User: The target is a plasmid pRiA4b ORF-3 family protein from Morganellaceae: MPIYTVKAAIRDVSPMIWRRFRMKSDMSLGAFHFLLQFVFGWDNDHLHIFHIYGKDYDIYYEGRLSFYNDPWAVSLASFHFENRDKFTYEYDFYRHWLLDICIEAIESDSNKSTPLCLSGQG

The starting binder is a nanobody, numbered sequentially along its chain: QVQLQESGGGLVQPGGSLRLSCAASGSIRGLVIAGWYRQAPGKQREPVAISLGGESDAYAEPVKGRFTISRDNAQNKVYLQMNSLKPEDTAVYYCWLVDPGSPKPSWGQGTQVTVSS

Predicted complex (target, then binder):
Amino acid sequence: MPIYTVKAAIRDVSPMIWRRFRMKSDMSLGAFHFLLQFVFGWDNDHLHIFHIYGKDYDIYYEGRLSFYNDPWAVSLASFHFENRDKFTYEYDFYRHWLLDICIEAIESDSNKSTPLCLSGQG
Amino acid sequence: QVQLQESGGGLVQPGGSLRLSCAASGSIRGLVIAGWYRQAPGKQREPVAISLGGESDAYAEPVKGRFTISRDNAQNKVYLQMNSLKPEDTAVYYCWLVDPGSPKPSWGQGTQVTVSS
């Protein structure tokens, strides 16, 4: 499976707060949510939503409606991203922390350690 | 409800090692995501390590190469092997996990780790 290099940046914050990391493309949407929480130092105490290709994906199970398609079975690879494809992730609807997420590179699978934070600011 | 109990904390000299354990009990269907956070006095709680399933583990920069997260899904346990400990690793360490029926993490009570000469 391909390896993605991903940049996630908090929109409308100066100086910019962002993280760049490498991850396997077959990571589930559920696991990806927790990776985002981890790299930004959040502890999942607010609601969140992915917006991908015009659809919303709510990972929080208590609503049940969002995850009849088992979020642990929905992978990033299933969206068939290409280089420079983007989507968003919103966390904490009161403070409106909105992440712009970009697939910056797609590589052949290797023995590289993943997930691996490559760089970041803030 | 899932209940978490950490153990293995204590006082250790710089350069030493500790292994933390976290036992999950209650209405648990399995360990999907598990991790460790820590909180030093006067500081915000911060991530330390996360196991995302399979061999997808991530570490906070200050602990890379020194700490190793692992888990035993059959026994619903999560471990943190901490090597080459430094005074700045002094904190209360909290286990947390996500079980398939609930995406909201459960948190443990914490175990104190003190690294001092």

Where does it sit?

Reply: It covers a helical patch around the target's Phe34, Phe38 and Trp72, and reaches a loop carrying Asp43. All three CDRs take part, along with framework residues. None of these binders has been made or assayed, so structures and outcomes alike are predictions. Each mutant is compared with the template, the best design so far.

User: What does Pro103→Met do in CDR3? The proline touches the target's Ile59, Tyr60 and Tyr61.

Reply: It is expected to help, and becomes the template. Methionine keeps Ile59 and reaches the target's Phe34, Pro71 and Trp72, while its backbone hydrogen-bonds to Asn44. The flexible, nonpolar chain probably fills this hydrophobic patch better.

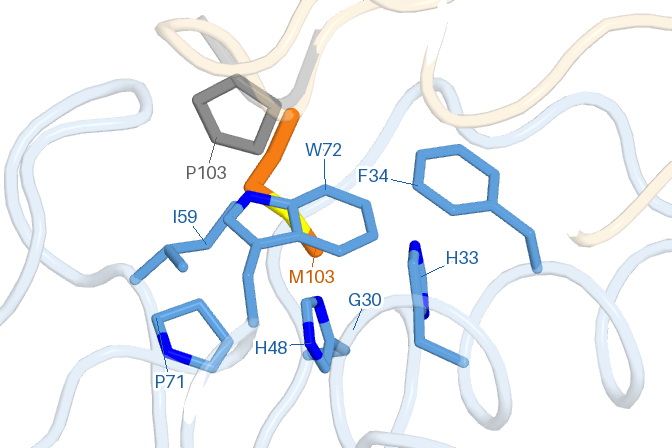
Pro103→Met near target Phe34, Ile59 and Trp72, with the old side chain gray, the new orange and target residues blue. Dashes in these pictures mark polar contacts in a single prediction; a bond that most other predictions lack is treated as absent in the text.

User: And Pro105→Trp, where proline rests against target Asn44?

Reply: That is predicted to be very harmful. Tryptophan touches target Asp43 and Asn44, but binder Trp96 loses target Phe34, and binder Pro100 its hydrogen bond to target Trp72. The bulky ring may displace CDR3.

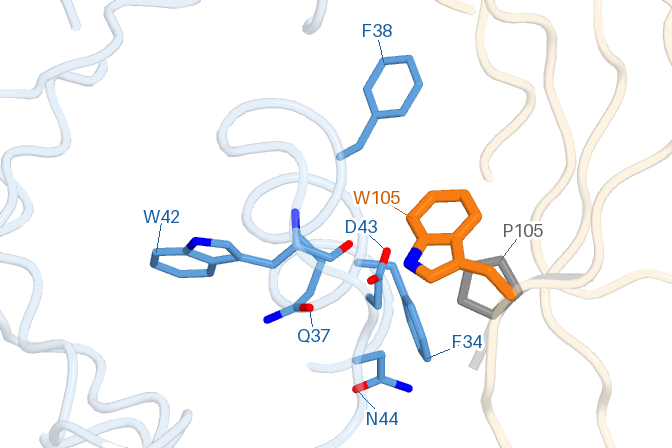
Pro105→Trp near target Asp43 and Asn44, with the old binder overlaid on the new pose.

User: Suppose Val32→Glu, Asp99→Gln and Pro105→Arg come together. Val32 touches target Trp72, Asp99 has no steady partner, and Pro105 meets target Asn44.

Reply: The combination is predicted to be helpful, and all three enter the template. Glu32 keeps Trp72, and Gln99 remains free. Arg105 lies against target Phe34 and Asp43, and holds Asp45 through a salt bridge and a backbone hydrogen bond. Binder Tyr37 also settles against target Trp42 and Asp43. A positive charge plausibly suits this acidic loop, though this mutant cannot apportion credit.

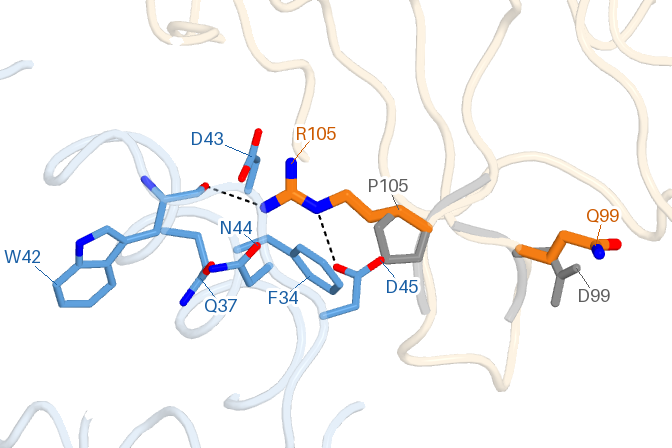
Pro105→Arg and Asp99→Gln, with target Phe34, Asp43 and Asp45.

User: Lys104 only grazes target Asp45. What about Lys104→Arg?

Reply: It is predicted to be harmless, without improving on the template. Arginine leans on target Tyr61, a contact that apparently adds little.

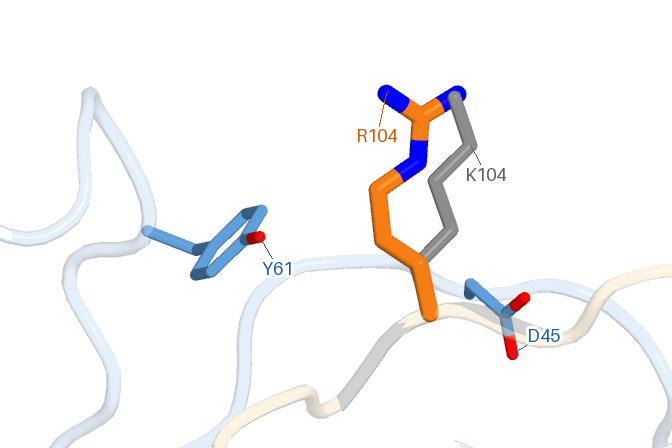
Lys104→Arg with target Asp45 and Tyr61.

User: In CDR2, Glu55 brushes target Lys112 and Thr114. How does Glu55→Gln fare?

Reply: No real change is expected. Glutamine still brushes Thr114, so the charge seems dispensable here.

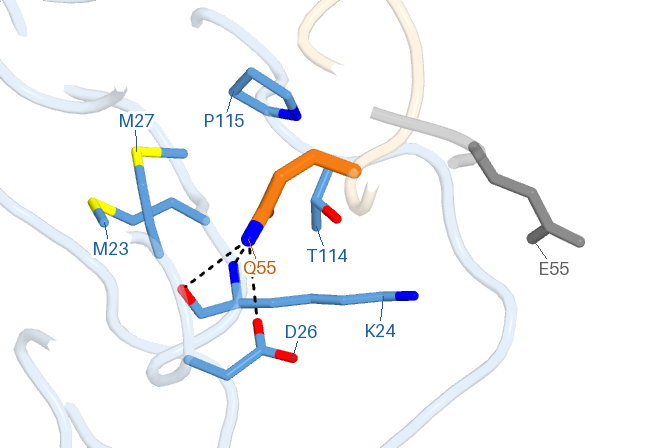
Glu55→Gln near target Lys24 and Thr114, with the old binder overlaid on the new pose.

User: Take Ala34→Val, Ala58→Val and Pro100→Ser. Only Ala58 has steady contacts, with target Phe38 and Pro115.

Reply: Together they are predicted to be neutral. Val58 keeps both partners, and the other two stay unengaged. Binder Ser56 gains a backbone hydrogen bond with target Thr114, while binder Leu52 loses target Pro115, perhaps an even trade.

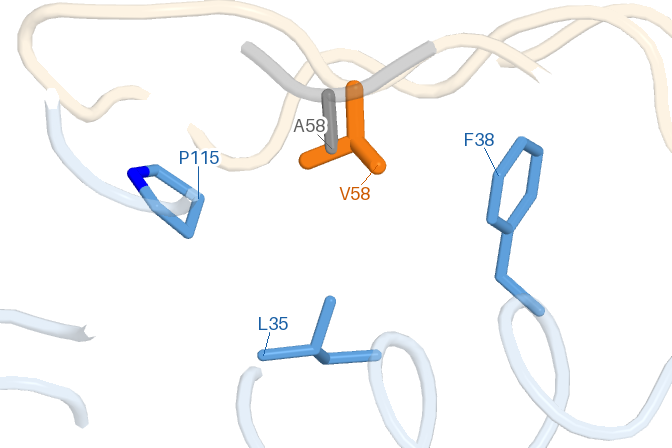
Ala58→Val with target Leu35, Phe38 and Pro115.

User: What about Pro100→Ser alone, given that the proline has no steady partner?

Reply: The prediction hardly moves. Serine finds no partner either, and the loop appears not to need proline's rigidity.

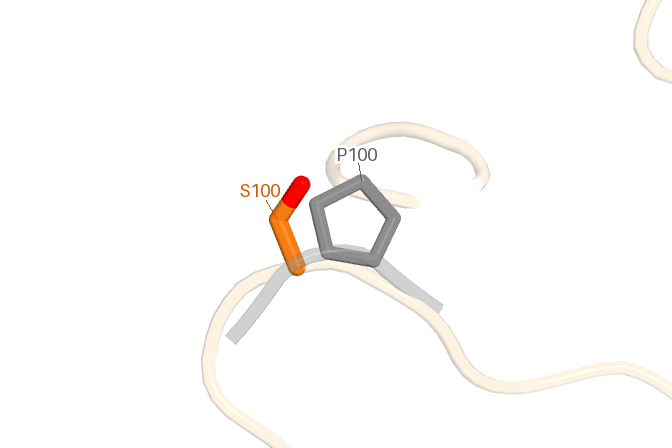
Pro100→Ser, with no target residue near enough to draw.

User: Asp57 skims target Thr114 and Pro115. What does Asp57→Val do?

Reply: It is predicted to be harmless. Valine skims the same pair, probably too lightly for its hydrophobicity to count.

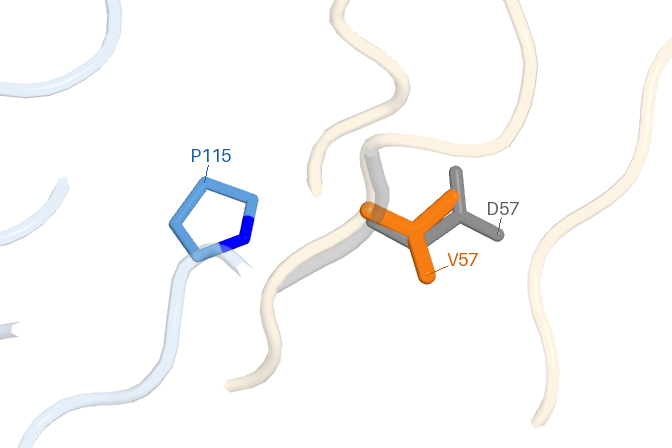
Asp57→Val beside target Pro115.

User: Consider Glu32→Asp, Leu52→Phe and Ala58→Tyr. On the target, Glu32 touches Trp72, Leu52 touches Leu35 and Pro115, and Ala58 touches Phe38 and Pro115.

Reply: This mutant is expected to match the template, which stays. Phe52 meets target Met27, Ala31, Phe34 and Leu35. Tyr58 meets Leu35, Phe38 and Leu116 and hydrogen-bonds to the target's Arg22 backbone. However, both give up Pro115, and the shorter Asp32 scarcely reaches Trp72. The rings seem to fit, with no net gain.

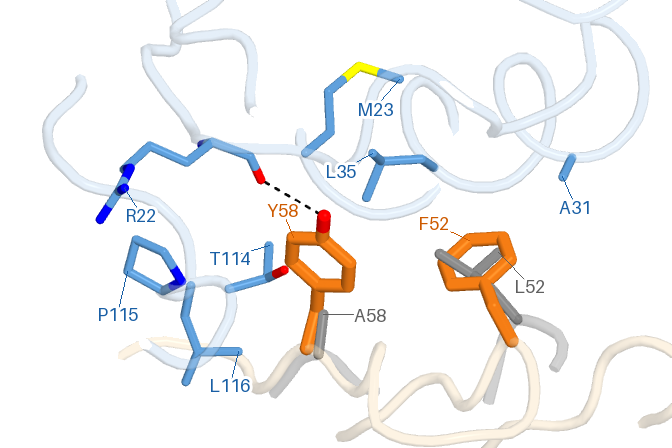
Ala58→Tyr and Leu52→Phe with target Arg22, Ala31, Leu35 and Leu116.

User: How about Glu32→Leu, Met103→Arg and Arg105→Asn? Glu32 touches target Trp72, Met103 fills the patch between Phe34 and Trp72, and Arg105 pairs with Asp45.

Reply: They are expected to hurt. Leu32 keeps Trp72, but Arg103 leaves the patch for target Tyr61, and Asn105 trades the salt bridge for a hydrogen bond to target Asn44. Either loss could be responsible.

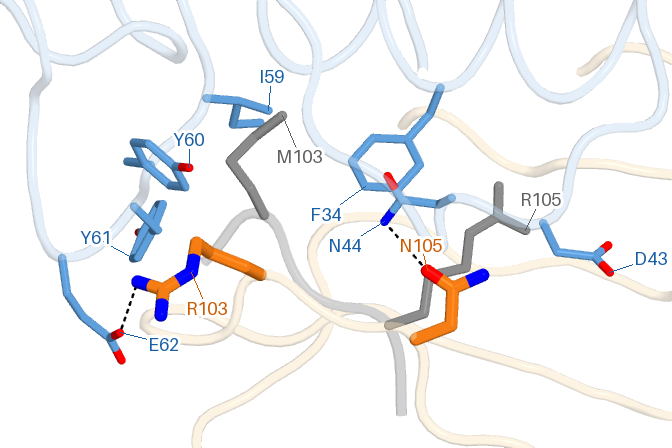
Met103→Arg and Arg105→Asn with target Phe34, Asn44 and Tyr61.

User: Ile33, in CDR1, sits against target Ala31, Phe34 and Trp72. What does Ile33→Val change?

Reply: Little: it is predicted to be harmless. Valine retains all three, so a smaller branched side chain seems sufficient. New CDR2 backbone hydrogen bonds to target Lys24 and Thr114 bring no evident benefit.

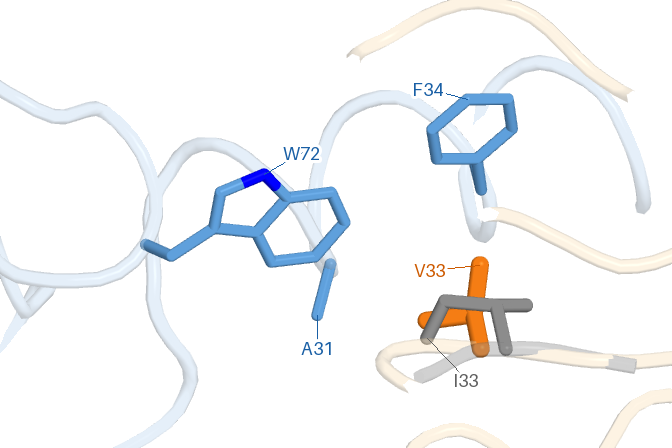
Ile33→Val with target Ala31, Phe34 and Trp72.

User: And Leu52→Tyr, Asp57→Asn and Tyr59→Leu? Leu52 contacts target Leu35 and Pro115, while Asp57 grazes Thr114 and Pro115, and Tyr59 grazes Phe38.

Reply: This set is predicted to be harmful. Tyr52 contacts target Met27, Ala31, Leu35 and Leu116, and the other two remain peripheral. Since phenylalanine is tolerated at 52 in another combination, the hydroxyl may suit these nonpolar surroundings poorly, but the contacts don't single out a cause.

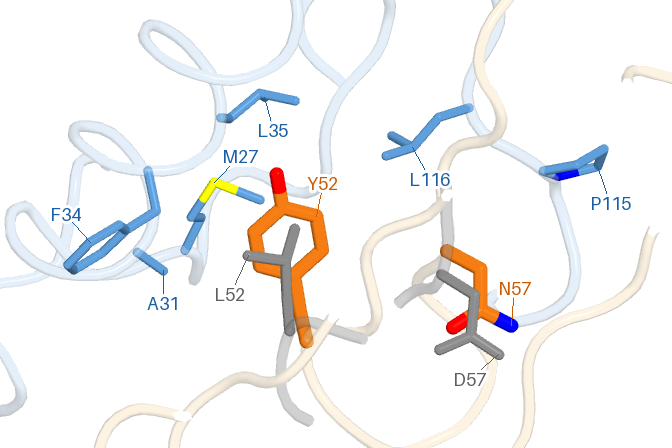
Leu52→Tyr and Asp57→Asn with target Met27, Leu35 and Leu116.

User: What if Leu52→Gly removes that side chain from target Leu35 and Pro115?

Reply: That is expected to hurt. Glycine makes no steady contact, and binder Ala58 loses target Phe38. Although binder Ile50 picks up Leu35, the site probably needs nonpolar bulk at 52.

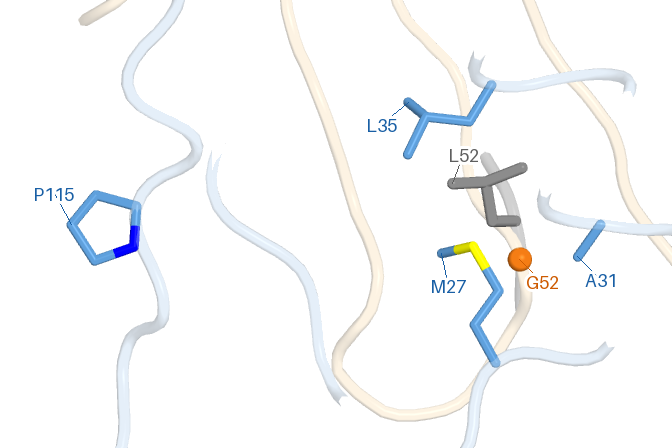
Leu52→Gly with target Leu35 and Pro115.

User: Gly101 lies just within reach of target Trp72. What about Gly101→Arg?

Reply: The predicted effect is negligible. Arginine is just as loosely engaged, suggesting room but no useful partner.

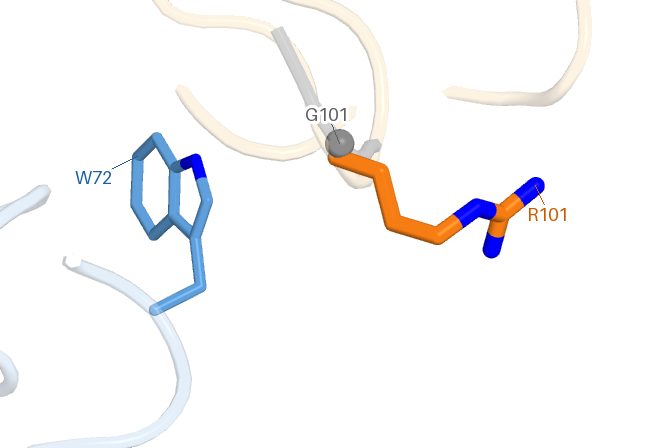
Gly101→Arg near target Trp72.

User: Val98 rests on target Phe34. How does Val98→Gly turn out?

Reply: It is expected to hurt badly. Glycine loses Phe34, and the interface rearranges: binder Ile33, Tyr37 and Leu52 lose target Trp72, Trp42 and Pro115, respectively. Valine likely both covers the aromatic ring and steadies the base of CDR3.

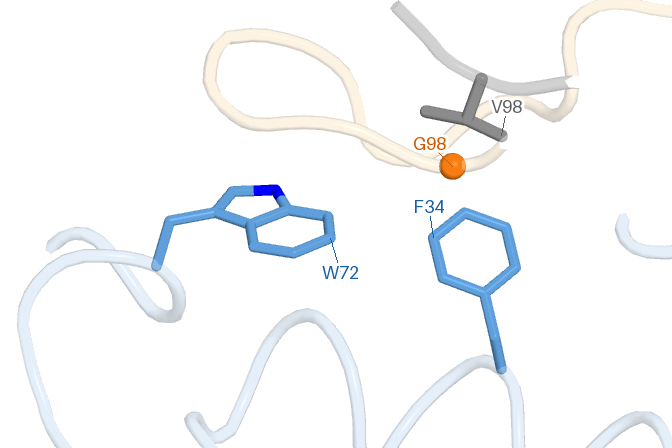
Val98→Gly with target Phe34 and Trp72.

User: Take Glu32→Leu, Ile33→Leu and Arg105→Trp. The first two touch target Trp72, Ile33 also Ala31 and Phe34, and Arg105 pairs with Asp45.

Reply: The mutant is predicted to be very harmful, and the pose shifts. Leu32 keeps Trp72, but Leu33 loses it. Trp105 spreads over target Phe34, Gln37, Phe38, Asp43 and Asn44 without a salt bridge, and binder Tyr37 loses its hydrogen bond to target Trp42. Tryptophan is the likeliest cause, given its effect alone at 105.

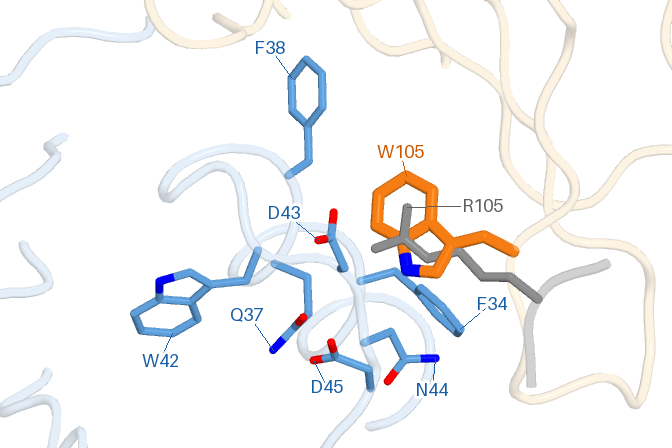
Arg105→Trp with target Phe34, Phe38 and Asp45.

User: What about Ser56→Trp, Asp57→Trp and Arg105→Lys? The first two skim target Thr114 and Pro115, while Arg105 holds Asp45.

Reply: These are expected to hurt. Trp56 gains packing around target Lys24, Pro115 and Leu116, and Trp57 stays marginal. Lys105 keeps only target Phe34. Charge alone may not replace arginine's reach and hydrogen bonding, though the tryptophans could share the blame.

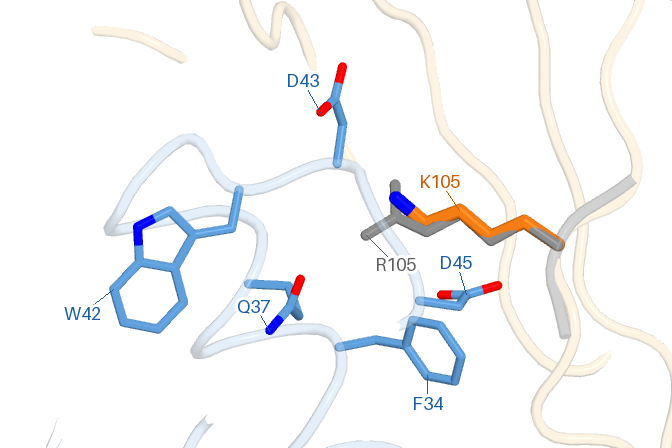
Arg105→Lys with target Phe34, Asp43 and Asp45.

User: And Glu55→Ile, Ser56→Val and Arg105→Leu? The first two lightly touch the target around Thr114, and Arg105 pairs with Asp45.

Reply: They are predicted to be strongly harmful. Ile55 gains target Lys24 and Val56 gains Leu116, but Leu105 reaches only Phe34 and Asn44. The salt bridge from binder Arg45 to target Asp43 disappears too. Extra peripheral packing apparently cannot offset losing both charge pairs.

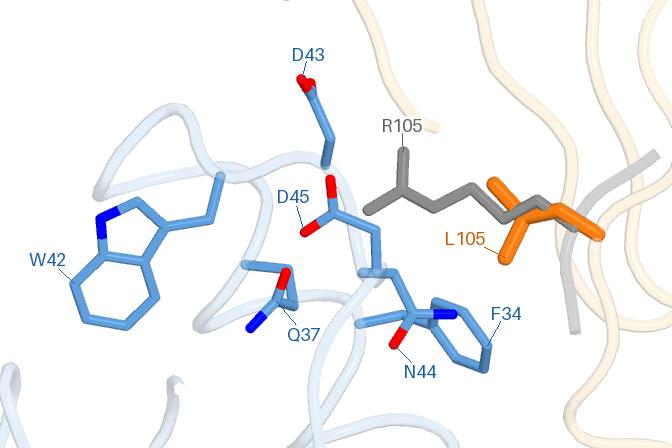
Arg105→Leu with target Phe34, Asn44 and Asp45.

User: What does Arg105→Asp do alone, given arginine's contacts with target Phe34, Asp43 and Asp45?

Reply: It is expected to hurt. Aspartate merely grazes target Asp43 and Asn44, and binder Tyr37 loses its hold on target Trp42 and Asp43. The acidic loop probably repels it. This substitution isolates position 105, supporting a real role for arginine.

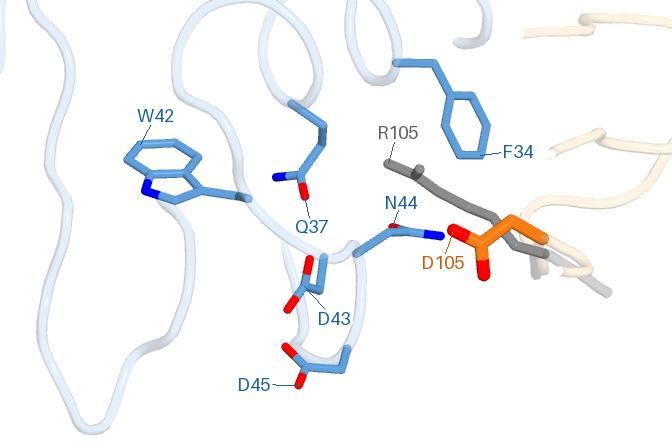
Arg105→Asp with target Asp43, Asn44 and Asp45.

User: Which design is best overall?

Reply: The template carrying Val32→Glu, Asp99→Gln, Pro103→Met and Pro105→Arg: QVQLQESGGGLVQPGGSLRLSCAASGSIRGLEIAGWYRQAPGKQREPVAISLGGESDAYAEPVKGRFTISRDNAQNKVYLQMNSLKPEDTAVYYCWLVQPGSMKRSWGQGTQVTVSS

It is predicted to be far better than the start, with a confidently modelled interface.

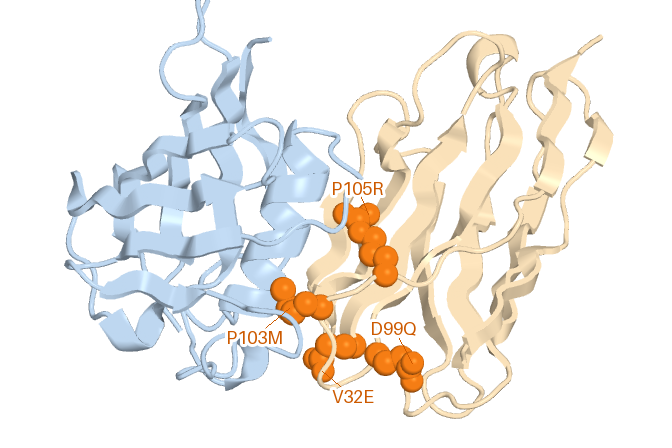
The final complex, target pale blue and binder pale orange, with side chains that differ from the start as orange spheres.

User: So what does this target want from a binder?

Reply: The predictions favor nonpolar cover for the target's Phe34, Leu35, Phe38 and Trp72. In the binder, that means methionine at 103, valine at 98, isoleucine or valine at 33, and leucine or possibly phenylalanine at 52. Binder Pro47, Ile50 and Trp96 complete this surface, though they are never varied.

At the acidic loop, they favor binder Arg105 facing target Asp45 and binder Arg45 facing target Asp43, with binder Tyr37 hydrogen-bonded to the target's Trp42 backbone.

Binder positions 55, 57, 100, 101 and 104 each tolerate a single substitution without gain. The predictions argue against glycine at 52 or 98, tryptophan or aspartate at 105, and giving up Arg105 or Met103 in exchange for contacts at the edge of the site.